The surface this binder covers, on a bacterial PIN domain-containing protein, is formed mainly by two helical stretches and their adjoining loops. It is rich in leucine, isoleucine and alanine, with aspartates and an asparagine offering polar partners. The binder, a 66-residue minibinder, lays two helices across it. All structures and binding effects described here are computed, and none is measured.

Target sequence: MAGKRFKVFLDSNVIISGLFSDKGAPRIILDLLCLGLPFLIGATGQYNLVEIERNIMKKMPQVLPLYKEYLPKVNLEIVPLPSSKDIKKLFGHISDKDMPVLASAIMGNADFLVTGDKKDFAKLEAKNKYHFKILTPAEFLNIILPEILKVLQSDRNN

Starting binder sequence: MRRFGIRSSAERREYRRFARRIARILIELYRRARRNNGGRFTPEEARIASALQPILARLLRALFRR

Computed backbone of the complex, before any changes:
């Protein structure tokens, strides 16, 4: 029985990309999470939320009202800021800027970390050091869309 | 203009794949509605369809540049 629920941790760049464009895999992921499917749980970190708001205020402050209206509908679990001890465990494994994101995904017990910057994380996954898979938005959609279909097919009456 | 189109052949193949899979989900929802509810969606099925139909439409427009 593992696998009856999928928890996907979204990196900041995925949430930002989904807000700024309605044509890519990031927006599709955000829209799917808005459905509240019981087997698909979205998460991000409090660190990521601070980074997103900073990015919006710096680059496109006019998007802030849309962000504040849309983000609650995505139904994200918010993982608390990692402690300095949790971050220090990652020294040497990944760049300093990505350590809080990785720590947050670990603390959140994610099954997947979805990021547009897969290269910074993919070598860690290849070493099989963490229990979650690191995927691009498109790679995640290629997994979750067939799973949604399977769930619908398994619920039909015989 | 160019900001509404798909920019590469790799991106086009990716979007075709998403459109195909979303269409299959919508087809399964319609099949369930016909079998179980006389062709009417349950509230959950309606929510899923209402989210996926616009996504499919956007993907098809991008793929066919209309």
């Amino acid at each position: 029985m593992a696998g009856k629920r999928f928890k996907v941790f979204l990196d900041s760049n995925v949430i930002i990309s989904g807000l700024f464009s309605d044509k890519g895999a990031p927006r599709i992921i955000l829209d799917l999470l808005c459905l509240g499917l019981p087997f698909l749980i979205g998460a991000t970190g409090q660190y990521n939320l601070v980074e997103i708001e900073r990015n919006i205020m710096k680059k496109m402050p006019q998007v802030l009202p849309l962000y504040k209206e849309y983000l609650p509908k995505v139904n994200l679990e918010i993982v608390p800021l990692p402690s300095s001890k949790d971050i220090k465990k990652l020294f040497g494994h990944i760049s300093d800027k990505d350590m809080p994101v990785l720590a947050s995904a670990i603390m959140g017990n994610a099954d997947f970390l979805v990021t547009g910057d897969k290269k910074d994380f993919a070598k860690l996954e290849a070493k099989n050091k963490y229990h979650f898979k690191i995927l691009t938005p498109a790679e995640f959609l290629n997994i979750i869309l067939p799973e949604i279909l399977k769930v619908l097919q398994s619920d039909r009456n015989n | 203009m160019r900001r509404f189109g798909i920019r590469s052949s790799a991106e086009r193949r990716e979007y075709r794949r998403f459109a195909r899979r979303i269409a299959r989900i919508l087809i399964e929802l319609y099949r369930r509605a016909r079998r179980n509810n006389g062709g009417r969606f349950t509230p959950e099925e309606a929510r899923i369809a209402s989210a996926l139909q616009p996504i499919l439409a956007r993907l098809l427009r991008a793929l066919f540049r209309r």

The binder's first helix runs along the target from Ala138 to Gln153, while its second meets the stretch from Asp22 to Leu37. Each trial makes mutations in the template, the best binder so far, and is compared with it.

## Trial 1: Positions 18 and 21

In the first helix, Phe18 rests on target Ala25, Ala138 and Leu141, and Arg21 hydrogen-bonds to target Asn142. What happens with histidine in place of Phe18 and threonine in place of Arg21?

Result: Predicted affinity is about the same, and the template stays. His18 hydrogen-bonds to target Asn142 and the Ala138 backbone, perhaps making up for the bonds lost with arginine.

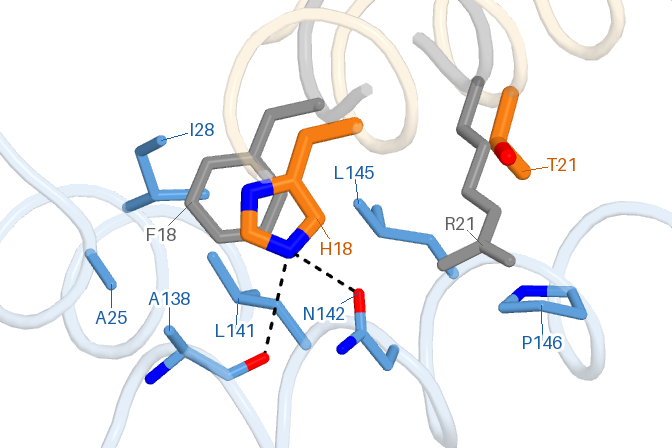
Histidine in place of Phe18 and threonine in place of Arg21 near Ala138 and Asn142, with old side chains gray, new ones orange and target residues blue. Only one of the repeated predictions is pictured each time, with dashes for its possible hydrogen bonds; the text goes by what most predictions agree on, which may be fewer bonds.

## Trial 2: Positions 18 and 51

Phe18 lies against target Ala25, Ala138 and Leu141, while second-helix Ala51 touches target Leu35. How do isoleucine in place of Phe18 and valine in place of Ala51 fare?

Result: The pair comes out far ahead in the prediction and becomes the template. Ile18 keeps Ala138 and Leu141, Val51 adds target Asp31, and binder Tyr15 gains a hydrogen bond to the Ala25 backbone. The helices may sit more snugly, though neither mutation can be credited alone.

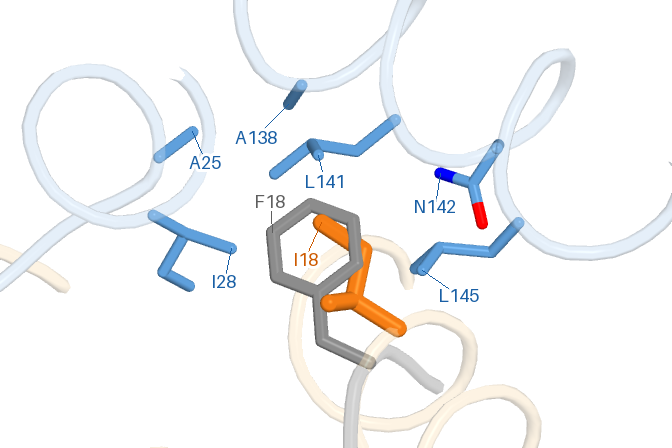
Isoleucine in place of Phe18, near target Ala25, Ala138 and Leu141.

## Trial 3: Positions 28 and 59

Glu28, in the first helix, meets target Leu149, Leu152 and Gln153; Leu59, in the second, covers target Ile28. What about lysine in place of Glu28 and arginine in place of Leu59?

Result: The variant is far inferior by the score, with no reliable binding pose. Extra positive charge may suit neither these nonpolar contacts nor an already arginine-rich binder.

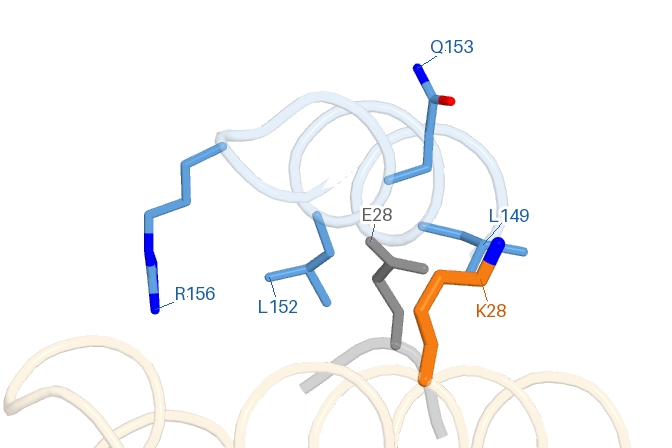
Lysine in place of Glu28, near target Leu149, Leu152 and Gln153.

## Trial 4: Positions 17, 24 and 47

First-helix Arg17 grazes target Asn142, Arg24 lies on target Leu149, and second-helix Arg47 brushes target Leu35. What follows from asparagine in place of Arg17, tyrosine in place of Arg24 and glycine in place of Arg47?

Result: The set is predicted to weaken binding. Tyr24 hardly reaches Leu149, and the other two contacts stay marginal. Lost packing and glycine's tendency to loosen helices could both contribute.

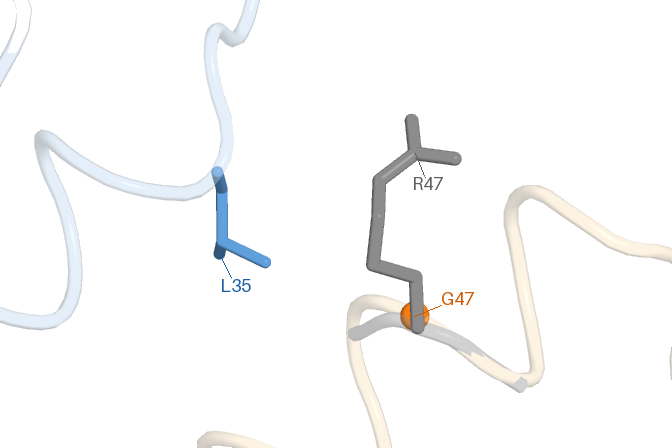
Glycine in place of Arg47, beside target Leu35.

## Trial 5: Positions 14, 18 and 32

Along the first helix, Glu14 touches target Ala138, Ile18 meets Ala138 and Leu141, and Arg32 hydrogen-bonds to the backbone of target Leu152. How does the binder take tyrosine in place of Glu14, valine in place of Ile18 and tryptophan in place of Arg32?

Result: Predicted affinity is much lower. The binder cannot be placed with confidence, so contacts do not reveal which mutation matters.

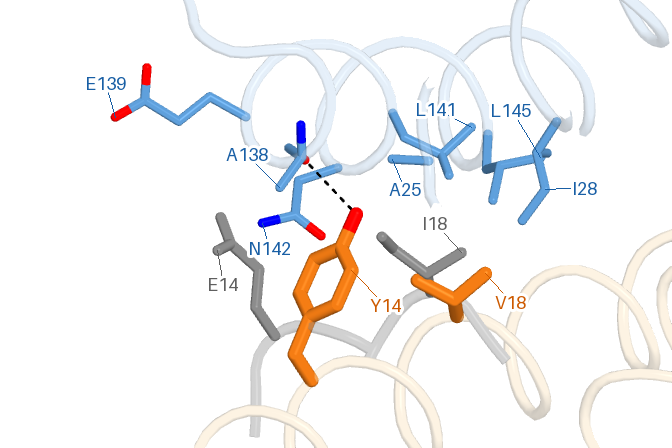
Tyrosine in place of Glu14 and valine in place of Ile18, near target Ala138 and Leu141.

## Trial 6: Positions 21 and 51

Arg21 hydrogen-bonds to target Asn142, and Val51 sits against target Asp31 and Leu35. What do lysine in place of Arg21 and arginine in place of Val51 do?

Result: The prediction is essentially level, and the template stays. Lys21 keeps the hydrogen bond, while Arg51 forms a salt bridge with Asp31. The cost of stripping water from those charges may cancel the gain.

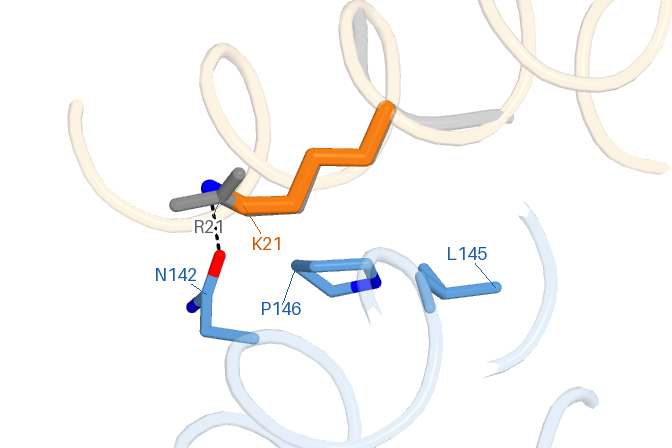
Lysine in place of Arg21, near target Asn142, Leu145 and Pro146.

## Trial 7: Positions 18, 25 and 32

Ile18 contacts target Ala138 and Leu141, and Arg32 holds target Leu152. Between them, Ile25 nestles against target Leu145, Ile148 and Leu149. What comes of aspartate in place of Ile18, serine in place of Ile25 and methionine in place of Arg32?

Result: The combination is computed to be highly unfavorable, and no dependable pose emerges. Putting charged or polar groups against this oily strip is a plausible cause, as is losing the Arg32 hydrogen bond.

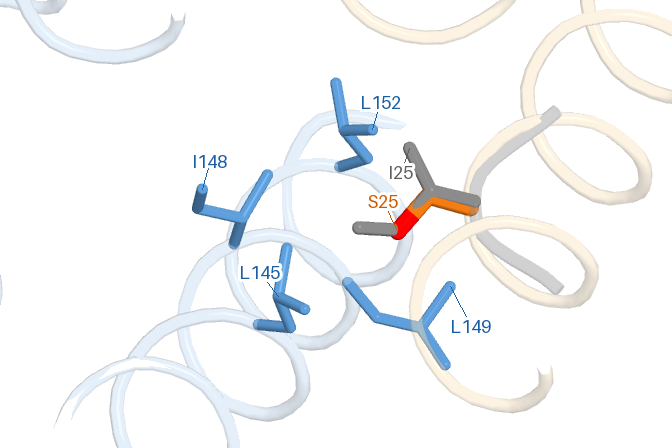
Serine in place of Ile25, laid onto the template's pose near target Leu145, Ile148 and Leu149.

## Trial 8: Positions 18, 32 and 47

Ile18 rests on target Ala138 and Leu141, Arg32 bonds to target Leu152, and Arg47 skims target Leu35. What about valine in place of Ile18, phenylalanine in place of Arg32 and glutamate in place of Arg47?

Result: This variant falls far behind in the prediction, without a trustworthy pose. Like trial 5, it shortens residue 18 and removes Arg32, which casts suspicion on both without separating them.

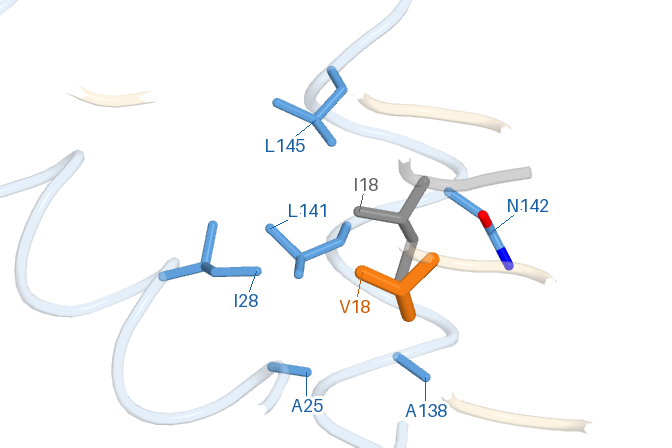
Valine in place of Ile18, near target Ala138 and Leu141.

## Trial 9: Positions 17 and 52

Arg17 only just reaches target Asn142, as second-helix Leu52 does target Leu32. How do leucine in place of Arg17 and tyrosine in place of Leu52 perform?

Result: They are predicted to weaken binding greatly. Leu17 stays peripheral, while Tyr52 gains packing against target Leu32 and Leu145, so the contacts do not explain the loss.

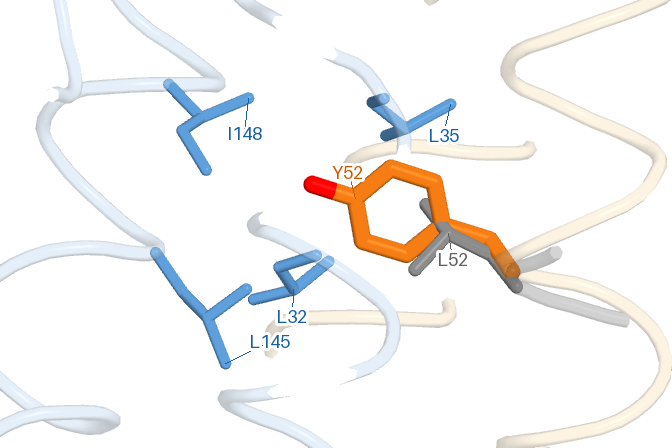
Tyrosine in place of Leu52, near target Leu32 and Leu145.

## Trial 10: Positions 4 and 14

Phe4, in a binder loop, leans on target Lys23, and Glu14 touches target Ala138. What happens with tyrosine in place of Phe4 and aspartate in place of Glu14?

Result: Predicted affinity is higher, and this becomes the template. Asp14 keeps Ala138, while Tyr4 has no lasting target contact. Nothing in these contacts accounts for the gain.

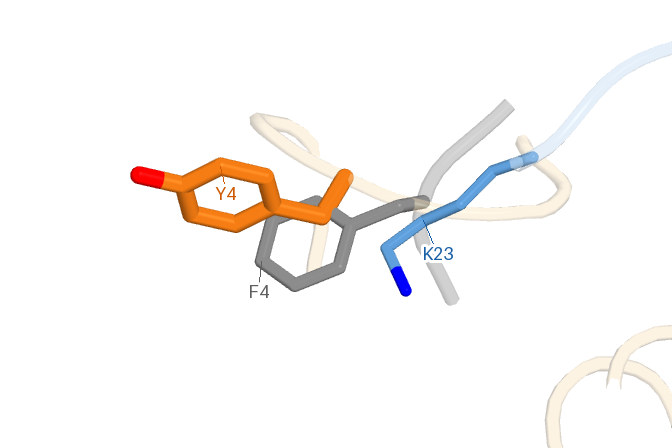
Tyrosine in place of Phe4, shown with target Lys23.

## Trial 11: Positions 48 and 49

In the second helix, Ile48 touches target Leu35, and Ala49 has no consistent partner. What do methionine in place of Ile48 and valine in place of Ala49 bring?

Result: The designs are roughly tied by the score, so the template stays. Met48 keeps Leu35 and adds target Leu152, while Val49 remains off the interface. Position 48 seems to tolerate either nonpolar shape.

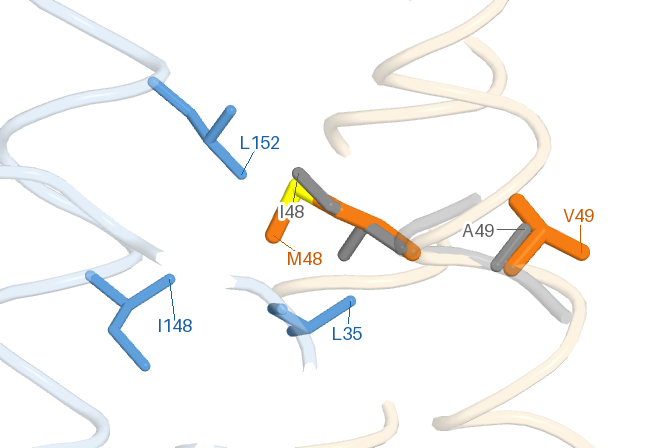
Methionine in place of Ile48 and valine in place of Ala49, with target Leu35 and Leu152.

## Trial 12: Positions 4 and 28

Tyr4 has no regular target partner, and Glu28 lies against target Leu149 and Gln153. What about phenylalanine in place of Tyr4 and arginine in place of Glu28?

Result: The pair is computed to be strongly unfavorable. Phe4 touches target Ser21 and Arg28 keeps the glutamate's contacts, but binder Arg32 loses its hold on target Leu152. Repulsion between arginines one helical turn apart may be involved, although part of trial 10 is also undone.

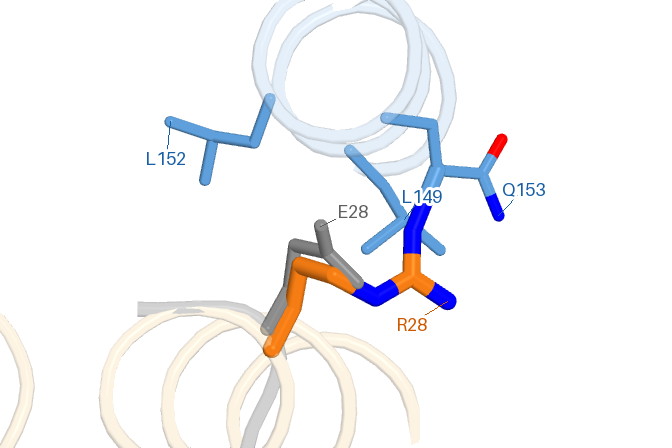
Arginine in place of Glu28, near target Leu149, Leu152 and Gln153.

## Trial 13: Positions 15 and 48

First-helix Tyr15 covers target Gly24 and Ala25, hydrogen-bonding to the latter's backbone, and Ile48 meets target Leu35. How do serine in place of Tyr15 and glutamate in place of Ile48 fare?

Result: Predicted affinity is far lower, and the pose is uncertain. Serine is probably too short to bridge the same gap, and a charged glutamate is likely a poor partner for leucine.

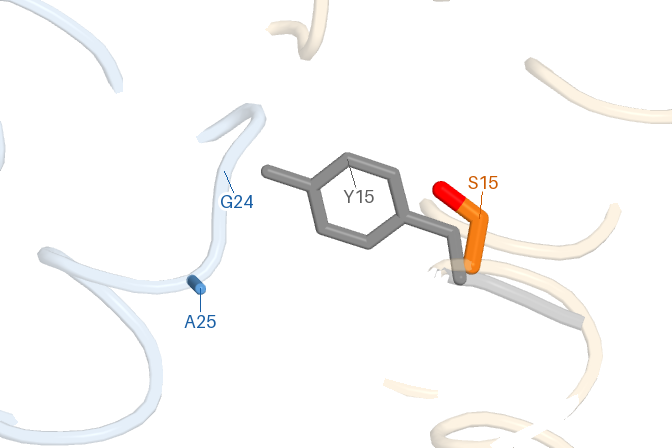
Serine in place of Tyr15, laid onto the template's pose near target Gly24 and Ala25.

## Trial 14: Positions 15 and 59

Tyr15 bonds to the backbone of target Ala25, and Leu59 rests on target Ile28. What follows from phenylalanine in place of Tyr15 and tryptophan in place of Leu59?

Result: The variant comes out behind in the prediction. Trp59 touches target Gly24 and Ile28, but Phe15 loses steady contact. The tyrosine hydroxyl may have anchored that ring, or tryptophan may crowd it out.

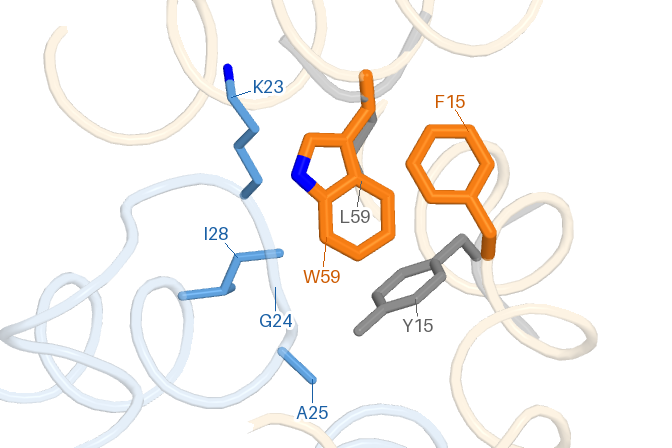
Tryptophan in place of Leu59 and phenylalanine in place of Tyr15, with target Gly24, Ala25 and Ile28.

## Trial 15: Positions 24, 32 and 59

Arg24, Arg32 and Leu59 contact target Leu149, Leu152 and Ile28, respectively. What happens with serine in place of Arg24, glutamate in place of Arg32 and valine in place of Leu59?

Result: By the score, this design is much inferior. Ser24 and Val59 scarcely reach their partners, Glu32 trades Leu152 for target Arg156, and binder Arg21 loses its bond to target Asn142. Several losses probably add up.

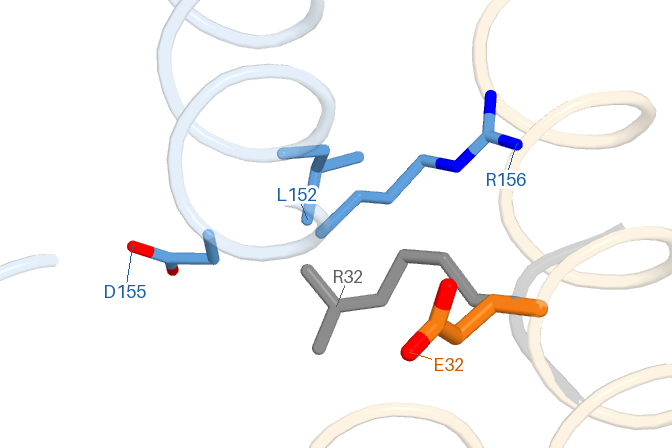
Glutamate in place of Arg32, near target Leu152, Asp155 and Arg156.

## Trial 16: Positions 18, 21 and 48

Ile18 sits on target Ala138 and Leu141, Arg21 bonds to target Asn142, and Ile48 touches target Leu35. What comes of tryptophan in place of Ile18, threonine in place of Arg21 and methionine in place of Ile48?

Result: The trio is predicted to strengthen binding and is carried into the template. Trp18 spans target Ala25, Ile28, Ala138, Leu141 and Leu145 and takes over the Asn142 hydrogen bond. Thr21 retains target Leu145 and Pro146, Met48 keeps Leu35, and binder Tyr15 shifts its bond to the backbone of target Gly24. Tryptophan's broad ring and NH donor plausibly suit this mixed patch, but the mutation is never tested alone.

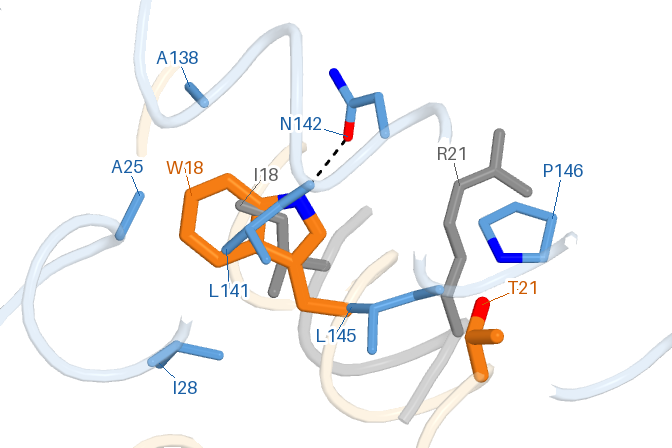
Tryptophan in place of Ile18 and threonine in place of Arg21, near target Ile28, Leu141, Asn142 and Leu145.

## Trial 17: Positions 29 and 51

First-helix Leu29 touches target Leu152, and Val51 meets target Asp31 and Leu35. How do glycine in place of Leu29 and phenylalanine in place of Val51 perform?

Result: Predicted affinity is lower, and the template stays. Gly29 loses Leu152, while Phe51 swaps Asp31 for target Cys34, whose backbone now bonds to binder Arg47. Lost packing and a more flexible helix may outweigh the new contacts.

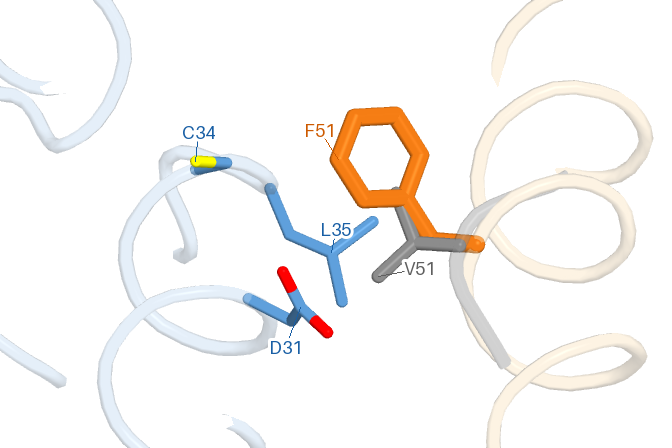
Phenylalanine in place of Val51, near target Asp31, Cys34 and Leu35.

## What this target wants

The best design is that of trial 16, far ahead of the start in the prediction. It carries Tyr4, Asp14, Trp18, Thr21, Met48 and Val51.

Final binder sequence: MRRYGIRSSAERRDYRRWARTIARILIELYRRARRNNGGRFTPEEARMASVLQPILARLLRALFRR

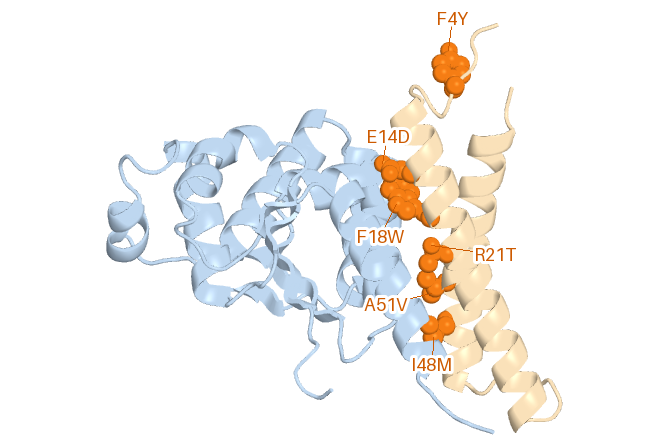
The final complex, with the target pale blue, the binder pale orange and side chains that differ from the start as orange spheres.

The predictions favor nonpolar cover over both target helices. Binder Trp18 bridges the two, while Thr21, Ile22, Ile25 and Leu29 follow the strip from target Leu145 to Leu152. On the binder's second helix, Met48, Val51, Ile55 and Leu59 cover target Leu35, Asp31 and Ile28. Positions 21 and 48 appear to allow some variety.

Around this core, they favor polar anchors: Tyr15 bonding to the target's loop backbone, Arg32 pairing with target Asp155, and Arg58, never varied, pairing with target Asp31.

Because mutations always come in groups, the warnings are inferences. The predictions argue against positive charge at binder position 28, replacing Tyr15, Arg32 or Leu59, putting acidic residues at 18 or 48, and shrinking Ile25 or Leu29. Nor do they reward added contacts as such: the variant with a new salt bridge at 51 only draws level, and the one with extra packing at 52 falls far behind.